The target is an anti-sigma factor antagonist.

Target sequence: MAETEGAAVPERLLITRTTTGDGVSLVVLAGEVDLDGSGRLREVLLASVESAPGTVVDFGEVGFLDSSGINVLISAHRAAESRGVWFRLAAPRDAVERVLRLVGVDALIPCYPSVERALTA

Starting minibinder sequence: GEEELEEAKEYFEKELKEGDEFANPFYKLLKKFLLPPKNKEEFREKLEERGITPRQFKRLFTSYLNYYEREYKDPEIEEIIDFLRKLVEEL

This is the structural model for those sequences.
């Protein structure tokens, strides 16, 4: 009970991938997307694009996104285009949404206000 | 100054033309926010129009500078990055 307060600090980015009943890859992120986590994120997203008819990246618990994360998203988007599968972003919080808009990624990669909307687009 | 900013712009325009797909978001930030404004007040106004704080901008922009410093071991870019770091720290 009180031991949760003394638990080890988790890594800055947590990545969970699951597969929907339709075979879509849902990649849930939590924390901050920066250099430390971008290599792992790249591997997960490229594997998702390779193996699924579509991928949704859930940003609902992401507090910040920097250049390394943006580069990974662009790379995954292009891999998806190359394979003819879709790649969508979902649920960015205000700060991440503003970053995506500032750098123009929201015009490049379809982005939705919720995971449900991204899955049913 | 203005001359160093224009040199930075020209460098990253070249990187875009040579197919560096990751230079585009950075070039947008540089062109839109750093090249036209002449002072801190104008810079802040541009950020406010887009709903981003100076701290958020500095953090994002610095991550691009770190990316280029790490990925490009080139004396030309080192001077450009150093100048841009100092400029951003003063904003």
């Amino acid at each position: 009970m009180a031991e949760t307060e003394g638990a080890a600090v988790p890594e800055r980015l947590l990545i969970t991938r699951t597969t929907t009943g339709d075979g879509v890859s849902l990649v849930v992120l939590a924390g901050e997307v920066d250099l430390d986590g971008s290599g792992r994120l790249r591997e997960v997203l490229l594997a998702s694009v390779e193996s699924a008819p579509g991928t949704v990246v859930d940003f609902g618990e992401v507090g910040f996104l920097d250049s390394s994360g943006i580069n990974v998203l662009i790379s995954a988007h292009r891999a998806a285009e190359s394979r003819g599968v879709w790649f969508r972003l979902a649920a960015p919080r205000d700060a991440v949404e503003r970053v995506l808009r500032l750098v123009g990624v929201d015009a490049l990669i379809p982005c939705y206000p919720s995971v449900e909307r991204a899955l049913t687009a | 100054g203005e001359e160093e900013l224009e040199e930075a712009k020209e460098y990253f325009e070249k990187e875009l033309k040579e197919g560096d797909e990751f230079a585009n978001p950075f070039y947008k930030l540089l062109k839109k926010f750093l090249l036209p404004p002449k002072n801190k007040e104008e810079f802040r106004e541009k950020l406010e129009e887009r709903g981003i704080t100076p701290r958020q901008f500095k953090r994002l922009f610095t991550s691009y500078l770190n990316y280029y410093e790490r990925e490009y071991k080139d004396p030309e870019i080192e001077e450009i990055i150093d100048f841009l770091r100092k400029l951003v720290e003063e904003l």

All structures and outcomes here are computed predictions, and none has been tested in the laboratory.

## Leucine at 67

What does Y to L at binder position 67 do? It is expected to hurt badly. Y67, in the fourth helix, only grazes target S67 and N71, yet the variant has no reliable bound structure. Such light contacts do not explain the loss.

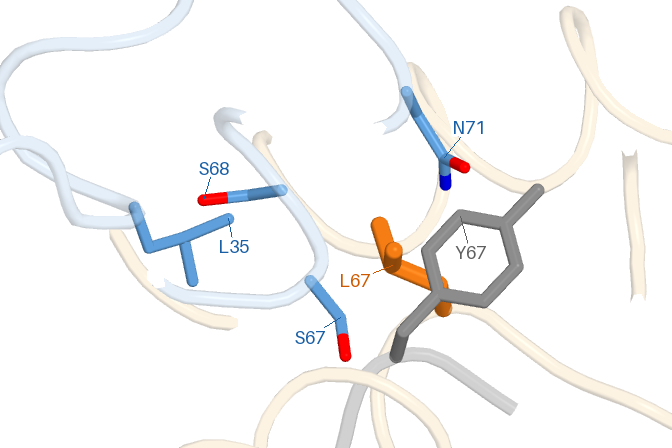
Y to L at position 67, with the old side chain gray, the new one orange and target L35, S67, S68 and N71 blue. Dashes in these pictures mark polar contacts in a single prediction; only those that persist from model to model count as bonds in the text.

## Positions 22, 33 and 52

What about F to L at position 22, F to Y at 33 and I to V at 52? Together they are predicted to destabilize the complex greatly. Binder F22 rests against target N71 and I74, while binder F33 and I52 meet target L102. The variant cannot be placed with confidence, and no substitution can be blamed individually.

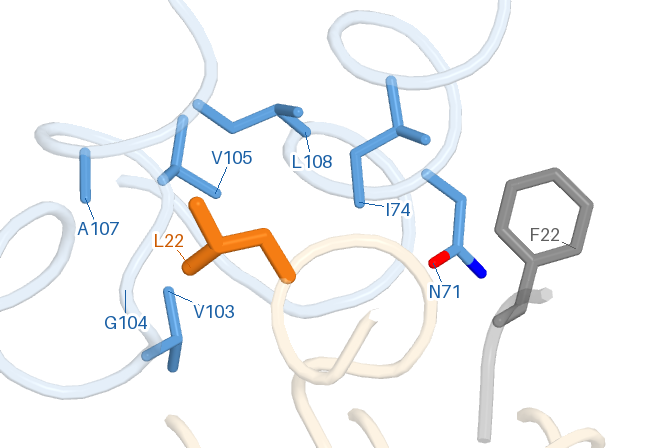
F to L at position 22, overlaid on the earlier pose, near target N71, I74 and V103.

## Glutamine at 60

How does L to Q at position 60 fare? It is expected to hurt severely. Binder L60 lies against target D66 and V99, and with glutamine no dependable pose emerges. A polar amide probably suits the greasy valine poorly.

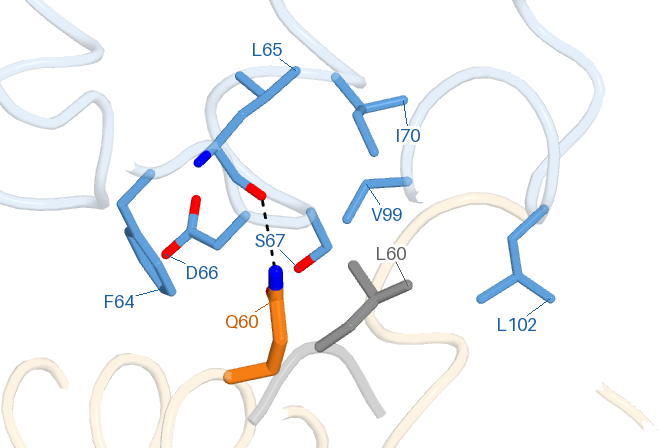
L to Q at position 60, near target D66 and V99.

## Valine at 64

What follows from Y to V at position 64? The substitution is predicted to destabilize the complex sharply, leaving the binder's placement uncertain. Binder Y64 leans on target S67, which a short valine may struggle to cover.

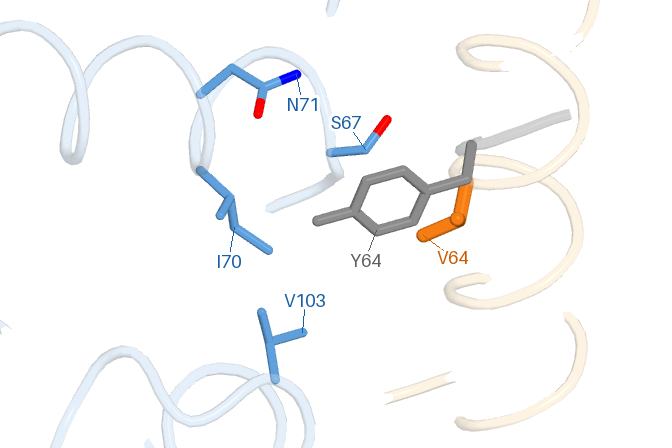
Y to V at position 64, near target S67, I70 and N71.

## Tryptophan at 67

And Y to W at position 67? This is expected to hurt greatly. The tyrosine's faint contact with target S67 and N71 again gives way to an unreliable pose, so an aromatic ring alone seems insufficient.

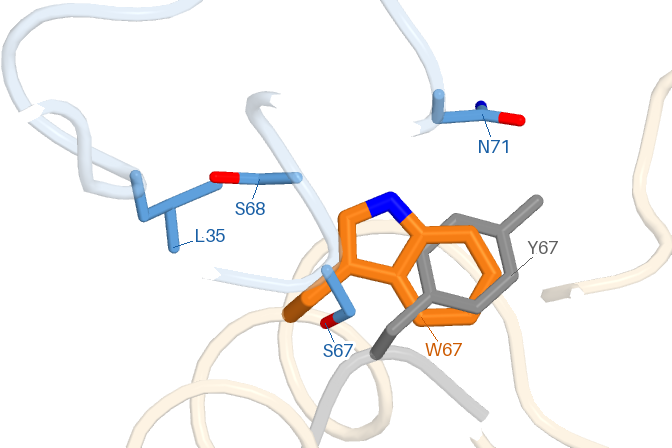
Y to W at position 67, near target S67 and N71.

## Positions 22, 52 and 63

What happens with F to L at position 22, I to L at 52 and S to A at 63? The set is predicted to destabilize the complex severely, with no trustworthy pose. Alanine lacks the hydroxyl that binder S63 offers target S67, but the contacts of binder F22 with target N71 and I74, and of binder I52 with target L102, are also at stake.

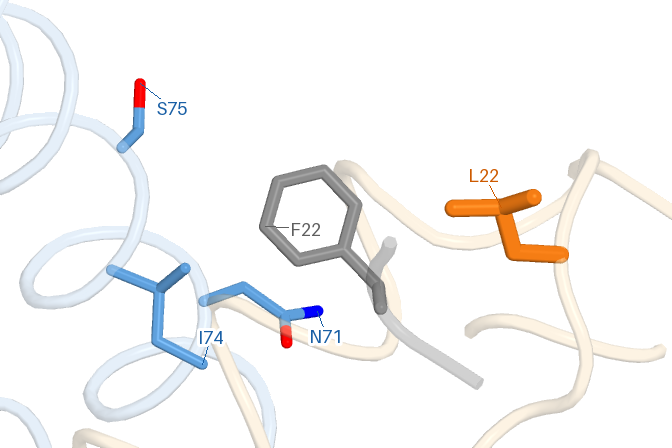
F to L at position 22, overlaid on the earlier pose, near target N71, I74 and S75.

## Threonine at 22

What does F to T at position 22 do alone? It is expected to hurt badly. The second helix loses the ring that covers target N71 and I74, and no convincing pose remains. Threonine is probably too small to substitute.

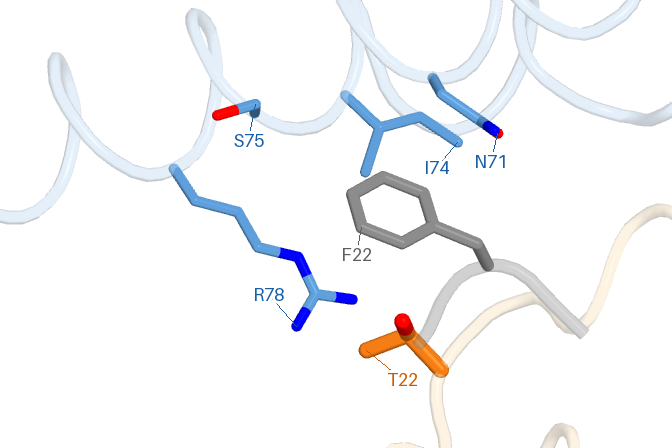
F to T at position 22, overlaid on the earlier pose, near target N71 and I74.

## Glutamate at 50

How does R to E at position 50 fare? It is predicted to stabilize the complex greatly, and the variant becomes the running best. Binder R50, in the third helix, only brushes target R98 and L102, whereas E50 settles against L102. Reversing the charge plausibly relieves repulsion from target R98, although no salt bridge appears. Binder K28 also gains target V103 and G104, and binder K32 reaches target L102 as binder L29 leaves it.

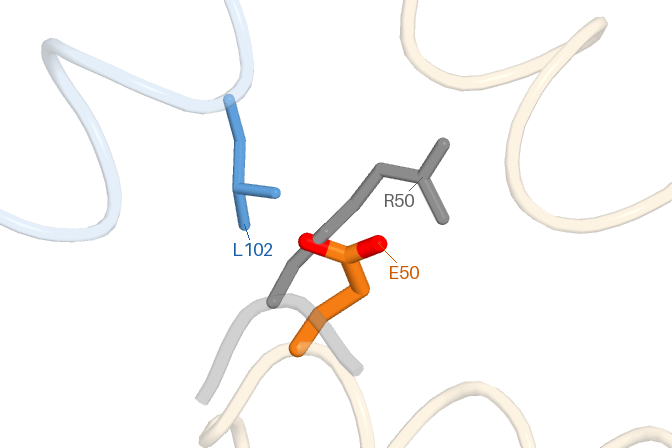
R to E at position 50, beside target L102.

## Methionine at 59

What comes of R to M at position 59? It is expected to hurt greatly. Methionine keeps the contact with target F64 but loses the salt bridges to target E32 and D34. These apparently outweigh any repulsion between the arginine and nearby target R12.

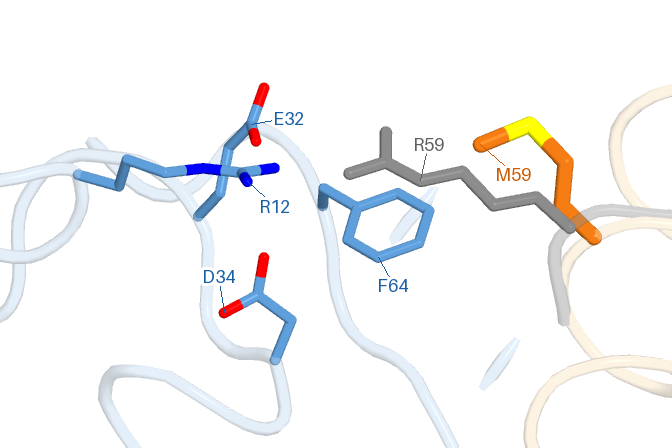
R to M at position 59, near target R12, E32, D34 and F64.

## Arginine at 67

What about Y to R at position 67? It is predicted to destabilize the complex. Arginine makes fuller contact with target N71 than tyrosine does, but binder R59 loses its salt bridge to target D34, which may offset the gain.

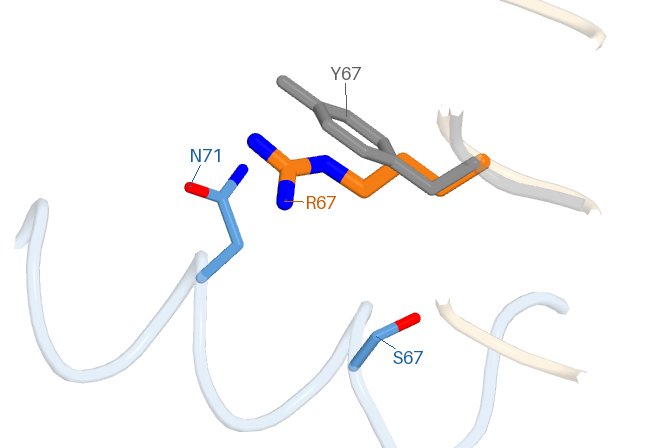
Y to R at position 67, near target S67 and N71.

## Histidine at 63

What does S to H at position 63 bring? It is expected to hurt severely, and the pose becomes uncertain. Binder S63 nestles against target D66 and hydrogen-bonds to target S67, including its backbone. A bulky ring probably cannot reproduce that close fit.

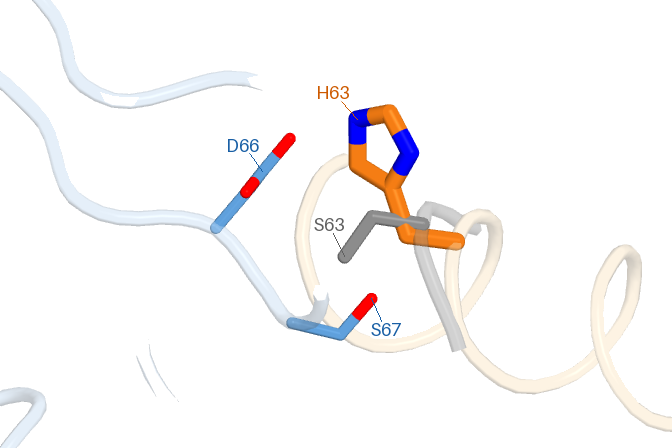
S to H at position 63, near target D66 and S67.

## Alanine at 25

How does P to A at position 25 turn out? It is expected to help, and joins E50 in the running best. Both residues touch target V103, but alanine restores a backbone amide hydrogen, which may let the second helix sit more comfortably. Binder E21 gains target I74 and L108, and binder F22 gains target S67, while binder K28 loses target V103 and G104.

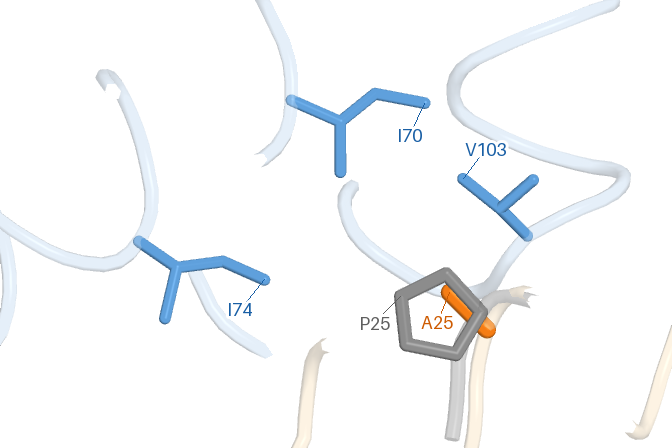
P to A at position 25, near target I70, I74 and V103.

## Positions 22, 52 and 59

What follows from F to L at position 22, I to T at 52 and R to E at 59? The combination is predicted to destabilize the complex sharply. Binder L22 trades target S67 and I70 for I74, and binder T52 still meets target L102. Binder E59 loses the salt bridges and brings negative charge toward target E32 and D34, a likely but unisolated cause. New hydrogen bonds to target R98 and R101 do not compensate.

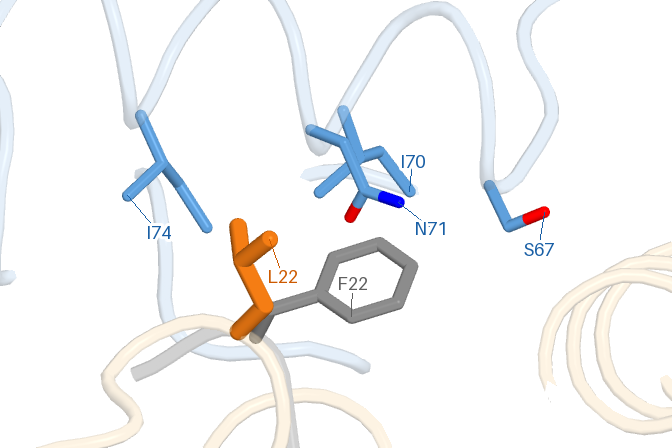
F to L at position 22, near target S67, I70, N71 and I74.

## Positions 32, 48 and 56

What do K to R at position 32, E to K at 48 and Q to Y at 56 do? They are predicted to stabilize the complex, and all enter the running best. Binder R32 keeps target L102, and position 48 has no lasting target contact either way. Where binder Q56 meets only target F64, Y56 adds target A95, V96 and V99 and hydrogen-bonds to the backbone of target L65. A ring with a polar tip suits this largely hydrophobic patch, though its own share of the gain is unknown.

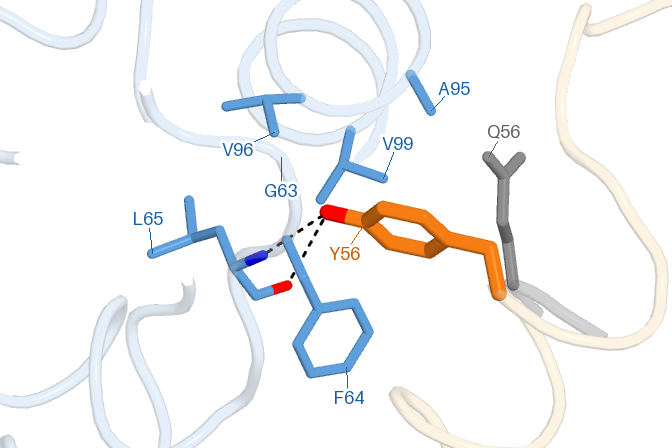
Q to Y at position 56, among target F64, L65, A95, V96 and V99.

## Position 64 revisited

How does Y to V at position 64 fare on this running best? It is expected to hurt. The backbone hydrogen bond to target S67 survives, but the packing there disappears, and binder F22 loses target I70. The ring may support its neighbors too.

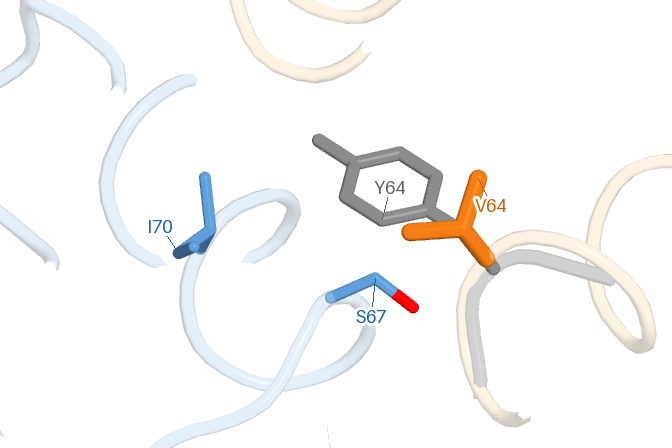
Y to V at position 64, near target S67 and I70.

## Valine at 52

What does I to V at position 52 do alone? It is predicted to destabilize the complex. The isoleucine, in a binder loop, presses against target L102, whereas valine only skims target R98, V99 and L102. Being a carbon shorter probably loosens the fit, and binder F22 again loses target I70.

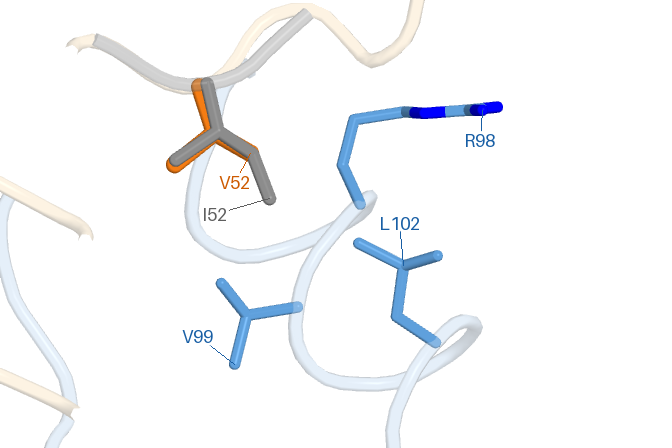
I to V at position 52, near target R98, V99 and L102.

## Asparagine at 26

And F to N at position 26? It is expected to hurt greatly. Neither residue touches the target consistently, yet binder E21, F22 and E50 lose target L108, I70 and L102, respectively. The phenylalanine may brace the binder's own fold.

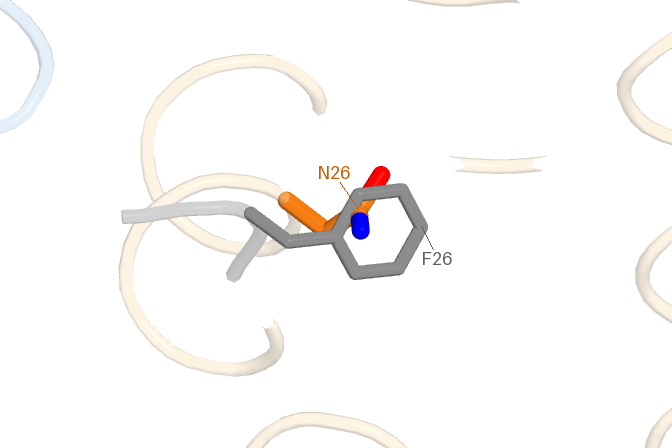
F to N at position 26, with no target residue close enough to draw.

## Positions 22, 28 and 68

What about F to E at position 22, K to R at 28 and Y to L at 68? Together they are expected to hurt. Binder E22 hydrogen-bonds to target S67 and N71 but gives up I70, and binder R28 adds a hydrogen bond to the backbone of target V103. Position 68 stays off the interface. Binder E21 and E50 lose target L108 and L102, so lost packing may outweigh the new bonds.

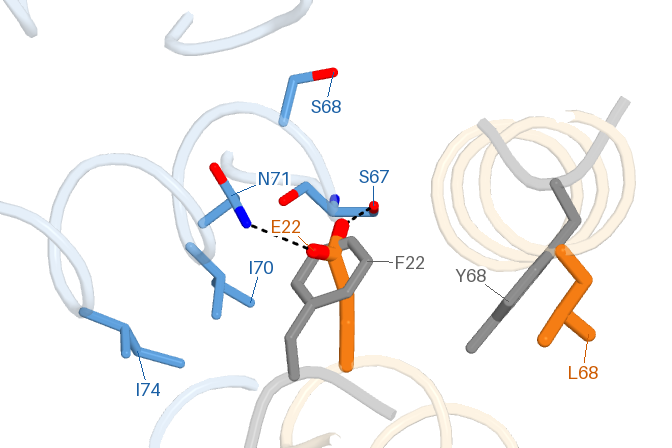
F to E at position 22 and Y to L at 68, with target S67, I70 and N71.

## Alanine at 29

What comes of L to A at position 29? It is predicted to destabilize the complex severely. The leucine covers target V103, while alanine touches L102 instead. Binder F22, K28 and E50 lose target I70, V103 and L102, respectively, suggesting that leucine's bulk helps position the second helix.

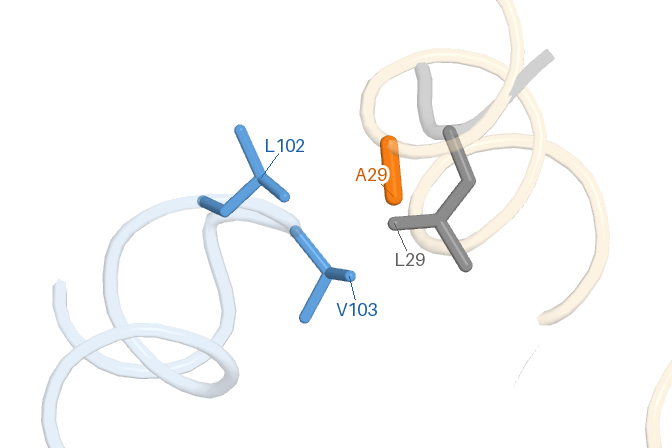
L to A at position 29, near target L102 and V103.

## What the predictions favor

The best design carries R to E at position 50, P to A at 25, K to R at 32, E to K at 48 and Q to Y at 56. Its modelled interface is confident, and it is predicted to be a large improvement on the start.

Final sequence: GEEELEEAKEYFEKELKEGDEFANAFYKLLKRFLLPPKNKEEFREKLKEEGITPRYFKRLFTSYLNYYEREYKDPEIEEIIDFLRKLVEEL

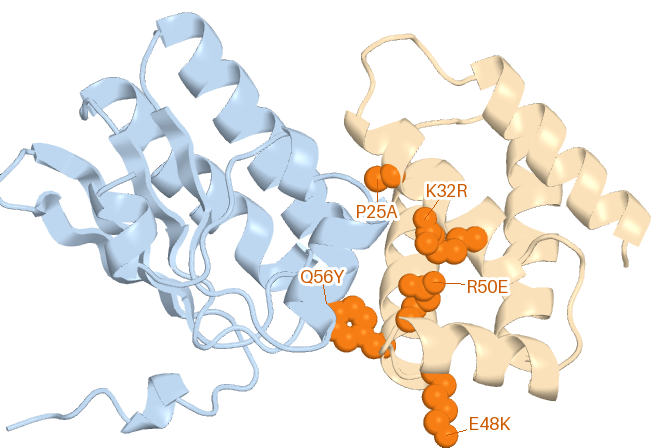
The final complex, with the target pale blue, the binder pale orange and the substituted side chains as orange spheres.

The predictions favor hydrophobic cover for target I70, V99, L102 and V103, supplied by binder F22, L29, F33, I52 and L60. Binder Y56 extends that cover toward target F64, A95 and V96, though it is only tried alongside other substitutions. Around target D66 and S67, they favor a small hydrogen-bonding serine at binder position 63 and a tyrosine at 64.

Charge is best matched locally: arginine at binder position 59 for target E32, and glutamate rather than arginine at 50, toward target R98. Binder E21 pairs with target R78 but is never varied. Alanine is preferred to proline at binder position 25.

The predictions argue against shrinking binder positions 22, 29, 52 or 64, making 60 polar, enlarging 63 or removing the positive charge at 59. They also favor keeping binder F26 and Y67, which seem to matter despite little or no direct contact with the target.